Side-chain replacements in an antibody Fv against a Bacteroidales phosphopantetheine attachment site

Target, the phosphopantetheine attachment site from Bacteroidales (residues unprefixed): MEELKKKLEDILDVETVNDEDVLEEFDYWDSLAILSIISMASESYKKTFKAADIRECKTIGDLCKLILN

Starting Fv (heavy chain H: and light chain L:, each numbered sequentially): VH: EVQLVESGGGLVQPGGSLRLSCAASGFTDSDPATHWVRQAPGKGLEWVAVIYPGFGITAYADSVKGRFTISADTSKNTAYLQMNSLRAEDTAVYYCARGKSFGSRRMAYWGQGTLVTVSS VL: DIQMTQSPSSLSASVGDRVTITCRASQDIKRQLAWYQQKPGKAPKLLIYSASSLQSGVPSRFSGSGSGTDFTLTISSLQPEDFATYYCQQRLFYPLTFGQGTKVEIK

In silico complex, binder last:
């Protein structure tokens, strides 16, 4: 959980993320962030996602639950 | 310990070509964005180009579009800047910069630069 | 392209002074503004990312503030090693663009 949040902080270029944070409110929530998340999930967590899977998440907490299963 | 080392600078005539390299070591994650930034003698910083190697995504400053091409070889942890149709105003120290991990856009790590001189 | 305008172009200050440098974007860049320090003959060093977040290893006398179009870098108590040129950079839209720089000289 903490390791995943650190990777998301780097992708989104923020100091801290919290479970309740709304993804679309990050300045960097864009196609590059989604591609980076897909690539990170594949390499670090061995999970395969499509962009639609990531876009269906609303919050950091939702995204973390999806990636960690 | 992370390190970026630029190479390939030198003296070249206008209209000539040069290829710069940015070799990275000590990084554990793949696919960070790599940027090139240049600084003409006595002048400020100018962003030149970026590559996201895992995605093949690139962007360029207007001043270099059509003349410069950024590329990467992830097996060698190296990014390249191919500079064609060089002009006197391209004379600068060229730095590469990158982030720590996946998709990071932050320019946290910098090399020491390589000098390109375009002169008759 | 987004134009970044720094003010002042240069300044002289004494050790211990509070120094303020401003940066204005030609359009809204949210909080995606970075500050860099460059000493003569050296590569730039990242100080501040996302307008106000301090990069690891940077002394706490450096701080950043602002959002939208108006941003500020503050050095709360200037030290001799802070002699350098400072650059802002917007990072929301490609092409990324730097301000013209502010040279800080120690009296």
């Amino acid at each position: 959980m903490e390791e995943l949040k650190k990777k998301l902080e780097d992708i989104l270029d923020v100091e801290t993320v919290n479970d309740e944070d709304v993804l679309e409110e990050f300045d960097y929530w864009d196609s590059l962030a989604i591609l980076s998340i897909i690539s990170m999930a594949s390499e670090s967590y061995k999970k395969t996602f499509k962009a639609a899977d990531i876009r269906e998440c609303k919050t950091i907490g939702d995204l973390c639950k999806l990636i960690l299963n | 310990e992370v390190q970026l080392v630029e190479s390939g600078g030198g003296l070249v005539q206008p209209g000539g070509s040069l290829r710069l390299s940015c070799a990275a070591s000590g990084f554990t994650d793949s696919d960070p964005a790599t940027h090139w930034v240049r600084q003409a003698p006595g002048k400020g910083l100018e962003w030149v180009a970026v590559i996201y190697p895992g995605f093949g995504i690139t962007a360029y400053a207007d001043s270099v579009k059509g003349r410069f091409t950024i590329s990467a070889d992830t097996s060698k942890n190296t990014a390249y800047l191919q500079m064609n149709s060089l002009r006197a105003e391209d004379t600068a120290v060229y730095y590469c910069a990158r982030g720590k991990s996946f998709g990071s856009r932050r320019m946290a790590y910098w090399g020491q630069g390589t000098l390109v001189t375009v002169s008759s | 392209d987004i134009q970044m305008t720094q003010s002042p172009s240069s300044l002289s200050a004494s050790v211990g002074d509070r120094v303020t440098i401003t940066c204005r974007a030609s359009q809204d860049i949210k909080r995606q503004l970075a500050w860099y320090q460059q000493k003569p003959g050296k590569a730039p060093k990242l100080l501040i990312y996302s307008a106000s977040s301090l990069q690891s290893g940077v002394p706490s006398r450096f701080s950043g503030s602002g959002s939208g179009t108006d941003f500020t870098l503050t050095i709360s108590s200037l030290q001799p090693e802070d002699f350098a040129t400072y650059y802002c950079q917007q990072r929301l839209f490609y092409p990324l663009t730097f301000g013209q720089g502010t040279k800080v000289e120690i009296k």

All structures and binding outcomes below were computed, and none was measured.

1. The first candidate changed H:isoleucine 57 to methionine and L:tyrosine 49 to histidine. H:Ile57 had grazed Leu32 and Leu35, and the framework residue L:Tyr49 had rested against Asp13. Predicted binding was essentially unchanged, so the starting design remained the running best. H:Met57 lay against Leu32 and L:His49 hydrogen-bonded to Asp13, with no evident net benefit.

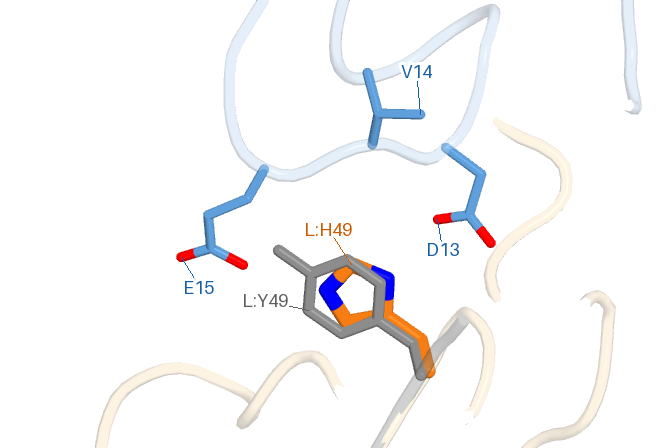
L:tyrosine 49 to histidine near Asp13, Val14 and Glu15, with the old side chain gray, the new one orange and target residues blue. These views use one predicted model apiece and draw its polar contacts as dashes; the text counts only contacts that most of the models share.

2. H:phenylalanine 55 to serine was paired with L:tyrosine 49 to glutamate. The phenylalanine, in CDR-H2, had covered Leu35, Ser36 and Ser39, and the tyrosine had touched Asp13. The pair was predicted to weaken binding severely. No reliable complex emerged. Lost nonpolar cover on the target helix and repulsion from Asp13 were both plausible causes.

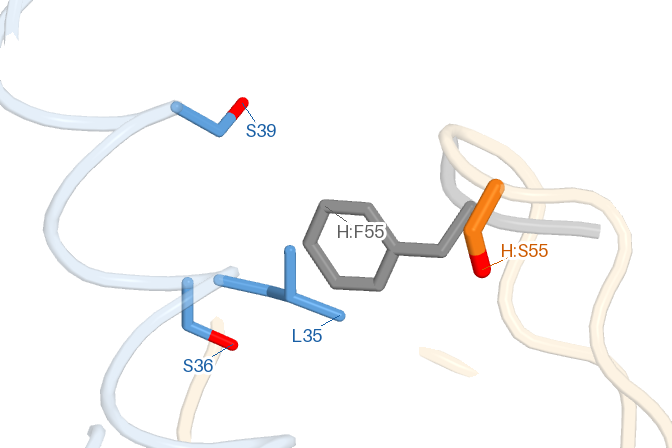
H:phenylalanine 55 to serine, overlaid on the earlier pose beside Leu35, Ser36 and Ser39.

3. This candidate changed H:glycine 54 to alanine in CDR-H2 and L:leucine 33 to valine in CDR-L1, neither of which had steadily touched the target. It was predicted to improve binding and became the running best. The new residues also made no lasting contact, leaving the gain unexplained, although a change in loop shape was possible.

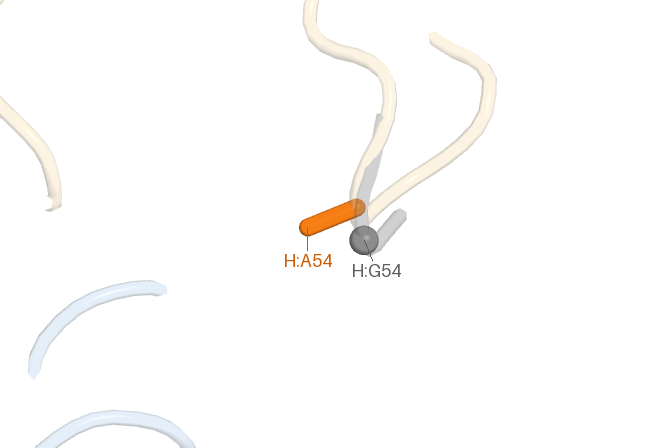
H:glycine 54 to alanine, with no target residue close enough to draw.

4. The replacements were H:tyrosine 52 to arginine and H:phenylalanine 55 to lysine. Both rings had leaned on Leu32, and H:Phe55 also on Leu35, Ser36 and Ser39. The change was expected to hurt greatly, and the model found no convincing pose. Although the target was acidic overall, this leucine-bearing patch probably offered positive charges little compensation for shedding water.

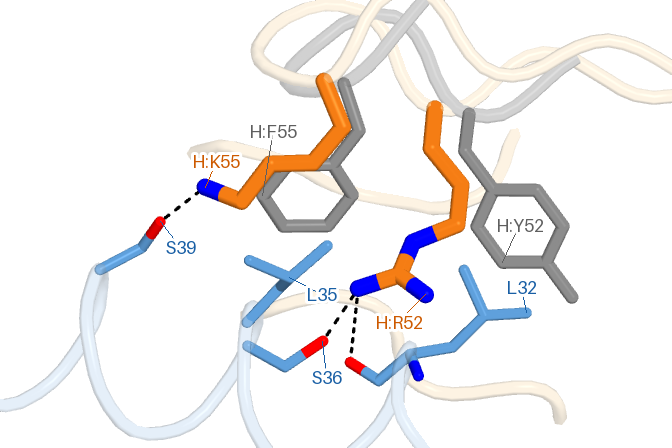
H:tyrosine 52 to arginine and H:phenylalanine 55 to lysine near Leu32, Leu35, Ser36 and Ser39.

5. H:serine 104 to asparagine in CDR-H3 accompanied L:phenylalanine 93 to proline in CDR-L3. The serine had only brushed Asp10, and the phenylalanine had no stable contact. Binding was predicted to strengthen, making this the running best. H:Asn104 hydrogen-bonded to the Asp10 backbone and to Asp13, while L:Pro93 stayed clear of the target. Salt bridges formed from H:Lys100 to Asp10 and from L:Lys91's predecessor, L:Arg91, to Asp13, and H:Phe102 left Met40. The longer amide may have reached partners that serine could not, though the proline could also have contributed.

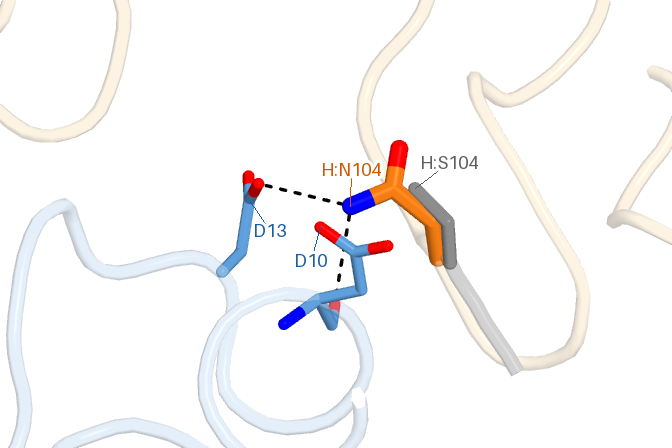
H:serine 104 to asparagine beside Asp10 and Asp13.

6. H:serine 101, hydrogen-bonded to Asp10, was changed to threonine, and L:tyrosine 49, against Asp13, to phenylalanine. The candidate was predicted to impair binding substantially. Both new residues touched the same partners, but H:Thr101 made no hydrogen bond, and H:Arg105 lost its bond to the Tyr28 backbone. A less polar surface facing these aspartates may have been responsible.

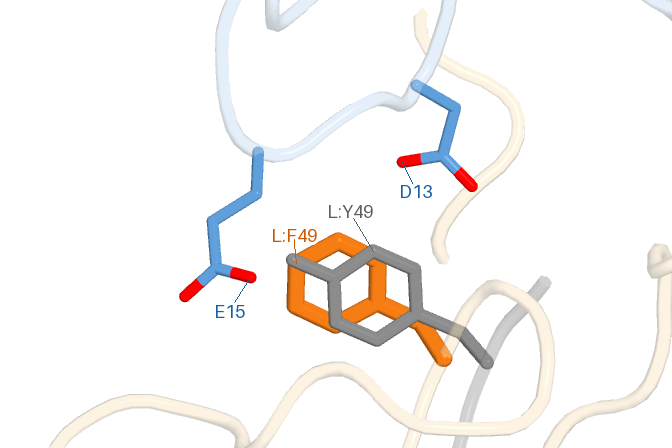
L:tyrosine 49 to phenylalanine near Asp13 and Glu15.

7. H:arginine 105 to histidine was combined with L:serine 53 to threonine. The arginine had formed a salt bridge with Asp30, bonded to the Tyr28 backbone and lain against Tyr28 and Leu32. The serine had hydrogen-bonded to Glu15. Predicted binding weakened sharply. H:His105 and L:Thr53 kept the packing but none of those polar bonds. Histidine, shorter and mostly neutral, was probably a poor partner for Asp30, although its effect was not isolated.

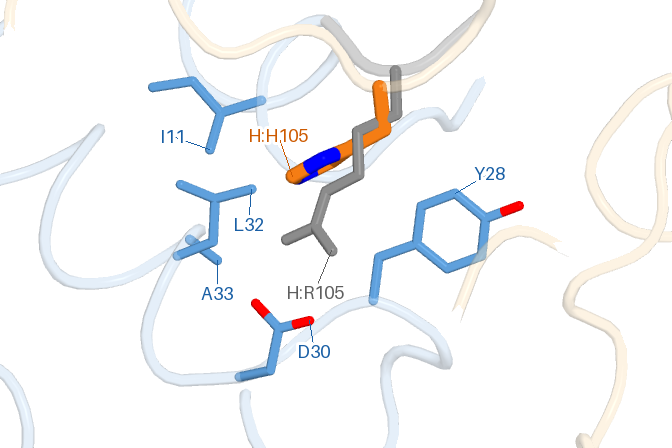
H:arginine 105 to histidine among Tyr28, Asp30 and Leu32.

8. H:serine 101 to threonine recurred, with L:glutamine 32 to arginine. The serine had bonded to Asp10, and the glutamine had bonded to Asp27 and touched Tyr28. The pair was expected neither to help nor to hurt, and was not retained. H:Thr101 kept the Asp10 bond, and L:Arg32 bonded to the Asp27 backbone without forming a salt bridge. Threonine therefore seemed tolerable, which cast suspicion on L:Phe49 in candidate 6, unless the arginine had masked a cost.

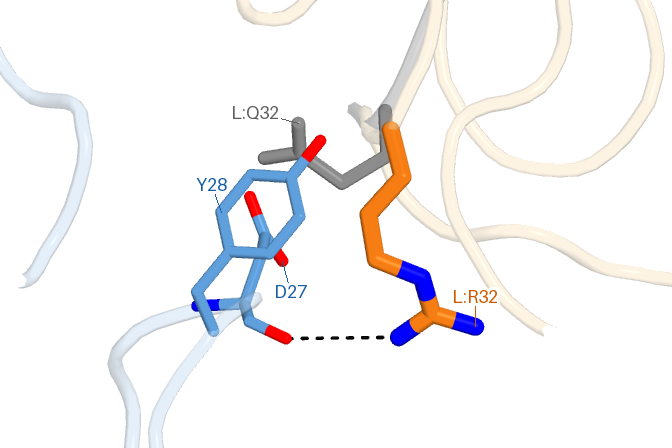
L:glutamine 32 to arginine beside Asp27 and Tyr28.

9. This candidate changed H:tyrosine 52 to valine and L:arginine 91 to tyrosine. H:Tyr52 had touched Leu32, while L:Arg91 had paired with Asp13 and bonded through its backbone to Tyr28. A large loss of binding was predicted. H:Val52 no longer reached the target, and L:Tyr91 hydrogen-bonded to Asp13 but left Tyr28. Several CDR-H3 hydrogen bonds also vanished, suggesting a disturbance beyond the replaced positions.

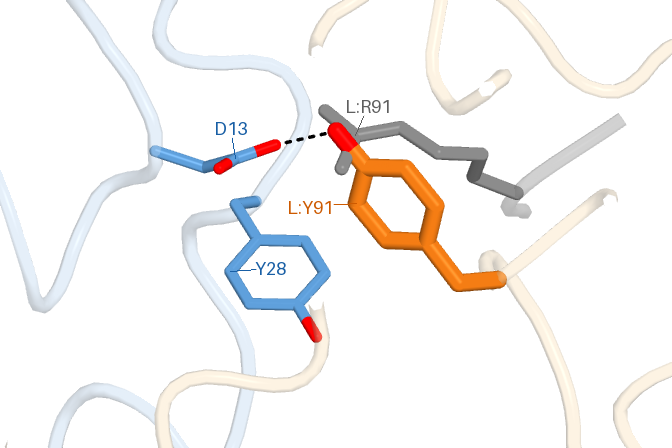
L:arginine 91 to tyrosine beside Asp13 and Tyr28.

10. Within CDR-H3, H:glycine 103 was changed to leucine and H:arginine 105 to lysine. The glycine had skimmed Asp10, Ile11 and Ser36, and the arginine had engaged Tyr28, Asp30 and Leu32. These replacements were expected to hurt severely. No dependable pose was obtained. Leucine may have lacked room, and lysine, despite its charge, may have failed to reproduce the hydrogen bonding of arginine's broad guanidinium group.

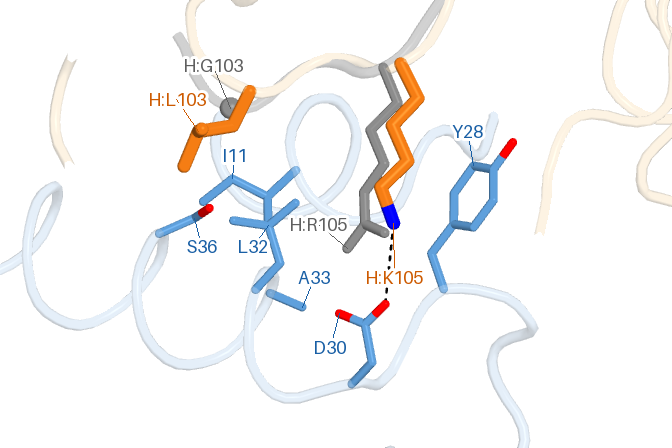
H:glycine 103 to leucine and H:arginine 105 to lysine near Ile11, Tyr28, Asp30, Leu32 and Ser36.

11. H:tyrosine 52 to valine was joined by L:serine 53 to lysine, at positions that had contacted Leu32 and Glu15, respectively. Binding was predicted to be much weaker. Neither new residue held a contact, so lysine gave up the Glu15 hydrogen bond without gaining a salt bridge. The valine, shared with candidate 9, was probably too short to cover Leu32.

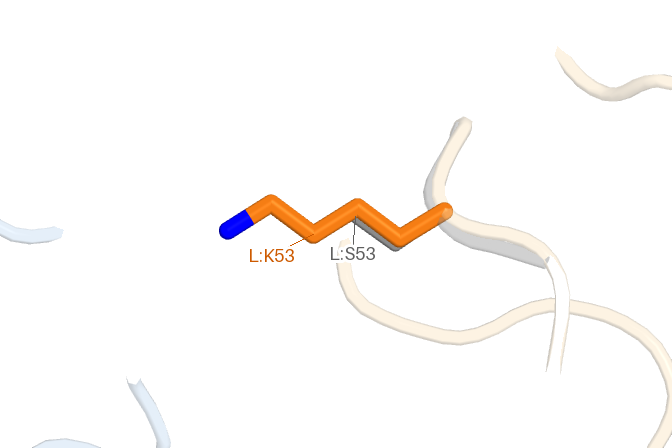
L:serine 53 to lysine, with the old binder overlaid on the new pose and no target residue in drawing range.

12. H:phenylalanine 102 and H:asparagine 104 were each changed to tyrosine. The former had rested on Ser36 and Ser39, and the latter had bonded to Asp10 and Asp13. The candidate was predicted to impair binding heavily. H:Tyr102 met Ile11 and Met40 and bonded to Glu43, but H:Tyr104 only grazed Leu32 and Ser36, and H:Ser101 released Asp10. The new contacts apparently did not offset the broken network around the aspartates.

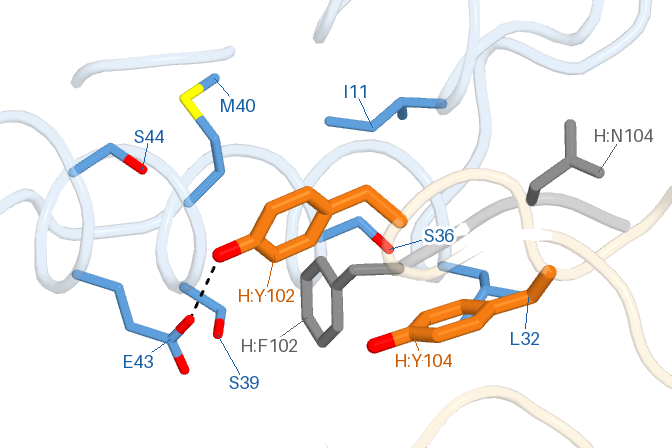
H:phenylalanine 102 and H:asparagine 104 to tyrosine near Ile11, Leu32, Ser36, Met40 and Glu43.

13. L:arginine 31 to tyrosine came with L:leucine 54 to valine. The arginine had bonded through its backbone to Asp27, and the leucine had lightly touched Glu15. The pair was expected to hurt. Both contacts persisted and so did not explain the decline, though removing a positive charge near Asp27 may have mattered.

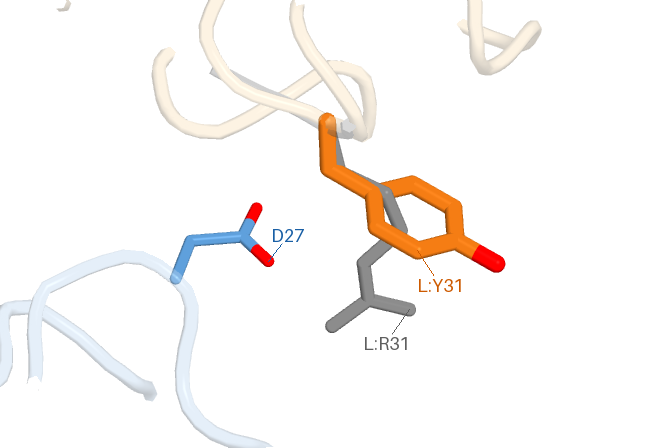
L:arginine 31 to tyrosine beside Asp27.

14. The replacements were H:serine 101 to arginine and H:arginine 106 to asparagine. The serine had hydrogen-bonded to Asp10, and the arginine had formed a salt bridge with Asp13. Binding was predicted to weaken considerably. H:Arg101 paired with Asp10, while H:Asn106 made only a hydrogen bond to Asp13. Net charge was unchanged, suggesting that its placement, or the bulk at H:101, mattered.

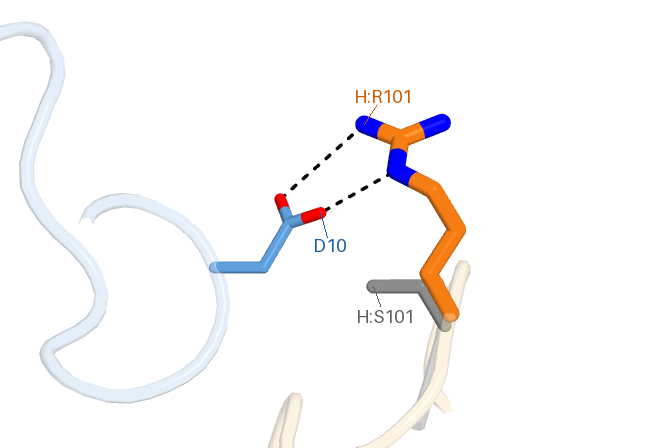
H:serine 101 to arginine beside Asp10.

15. H:asparagine 104 to tyrosine was combined with L:tyrosine 49 to histidine. The asparagine had bonded to Asp10 and Asp13, and the tyrosine had touched Asp13. A marked impairment was predicted. L:His49 bonded to Asp13, whereas H:Tyr104 turned to Leu32 and H:Ser101 again released Asp10. Because the histidine had appeared harmless in candidate 1, the bulky ring at H:104 was the likelier cause.

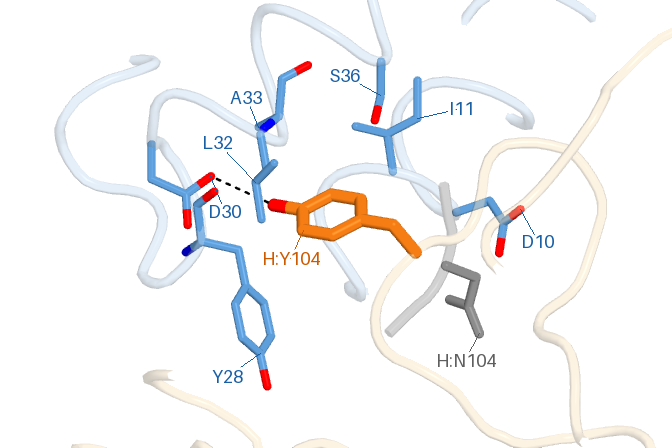
H:asparagine 104 to tyrosine near Asp10, Tyr28, Leu32 and Ser36.

16. This candidate changed H:tyrosine 52 to leucine and H:phenylalanine 102 to serine, removing rings that had lain on Leu32 and on Ser36 and Ser39, respectively. It was expected to hurt greatly. H:Leu52 still touched Leu32, but H:Phe55 lost that contact and H:Ser102 merely brushed Ile11. The smaller side chains probably covered the helix less well.

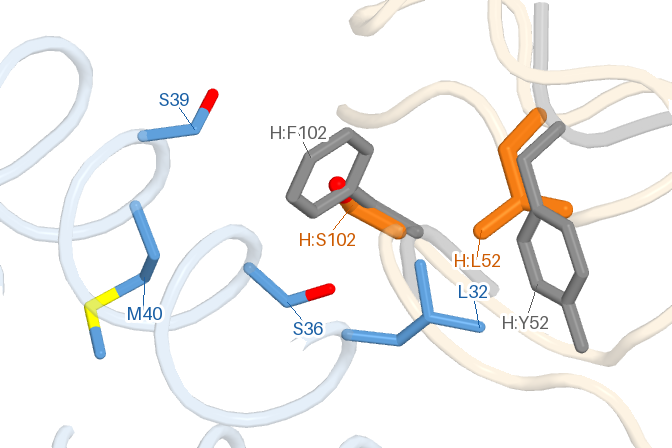
H:tyrosine 52 to leucine and H:phenylalanine 102 to serine near Leu32, Ser36, Ser39 and Met40.

17. L:isoleucine 29 to valine accompanied L:arginine 91 to lysine. The isoleucine had no steady contact, while the arginine had engaged Asp13 and Tyr28. The pair was predicted to improve binding and became the running best. L:Val29 stayed off the target, and L:Lys91 kept only the backbone bond to Tyr28. The contacts did not explain the gain, but the Asp13 salt bridge seemed dispensable, perhaps because H:Arg106 also supplied one.

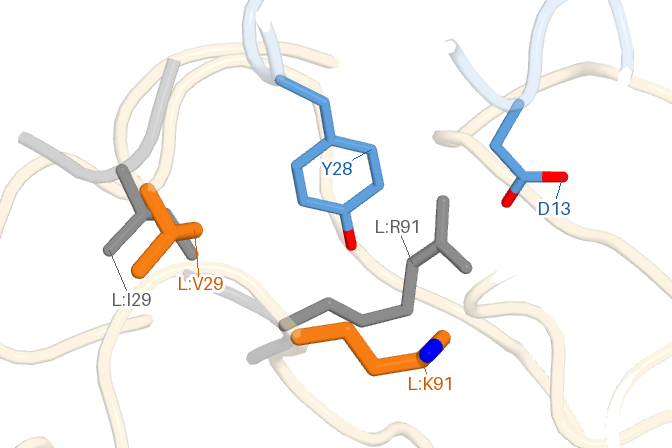
L:isoleucine 29 to valine and L:arginine 91 to lysine, shown with Asp13 and Tyr28.

Candidate 17 was the overall best, with a confidently modelled interface and much stronger predicted binding than the start. It carried H:Ala54, H:Asn104, L:Val29, L:Val33, L:Lys91 and L:Pro93.

Final sequence: VH: EVQLVESGGGLVQPGGSLRLSCAASGFTDSDPATHWVRQAPGKGLEWVAVIYPAFGITAYADSVKGRFTISADTSKNTAYLQMNSLRAEDTAVYYCARGKSFGNRRMAYWGQGTLVTVSS VL: DIQMTQSPSSLSASVGDRVTITCRASQDVKRQVAWYQQKPGKAPKLLIYSASSLQSGVPSRFSGSGSGTDFTLTISSLQPEDFATYYCQQKLPYPLTFGQGTKVEIK

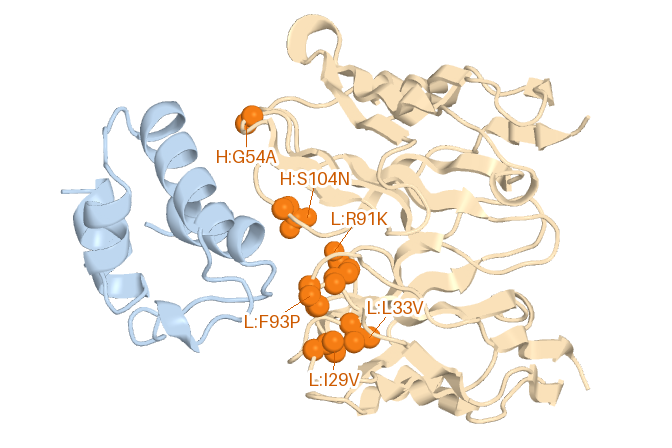
The final complex, with the target pale blue, the binder pale orange and the side chains differing from the start as orange spheres.

Since replacements came in pairs, individual preferences were inferred. The predictions favored aromatic rings at H:52, H:55 and H:102 over the helical surface of Leu32, Leu35, Ser36 and Ser39. At the acidic residues, they favored positive charges (H:Lys100 at Asp10, H:Arg106 at Asp13, H:Arg105 at Asp30 and L:Arg31 at Asp27) alongside compact hydrogen-bond donors (H:Ser101 at Asp10, H:Asn104 at Asp10 and Asp13, and L:Ser53 at Glu15). Tyr28 was held by H:Arg105, L:Gln32 and the L:Lys91 backbone, and L:49 appeared to need a polar ring beside Asp13. The predictions disfavored shrinking or charging the aromatic positions, adding bulk at H:101, H:103 or H:104, replacing H:Arg105 or H:Arg106, and placing an acid near Asp13.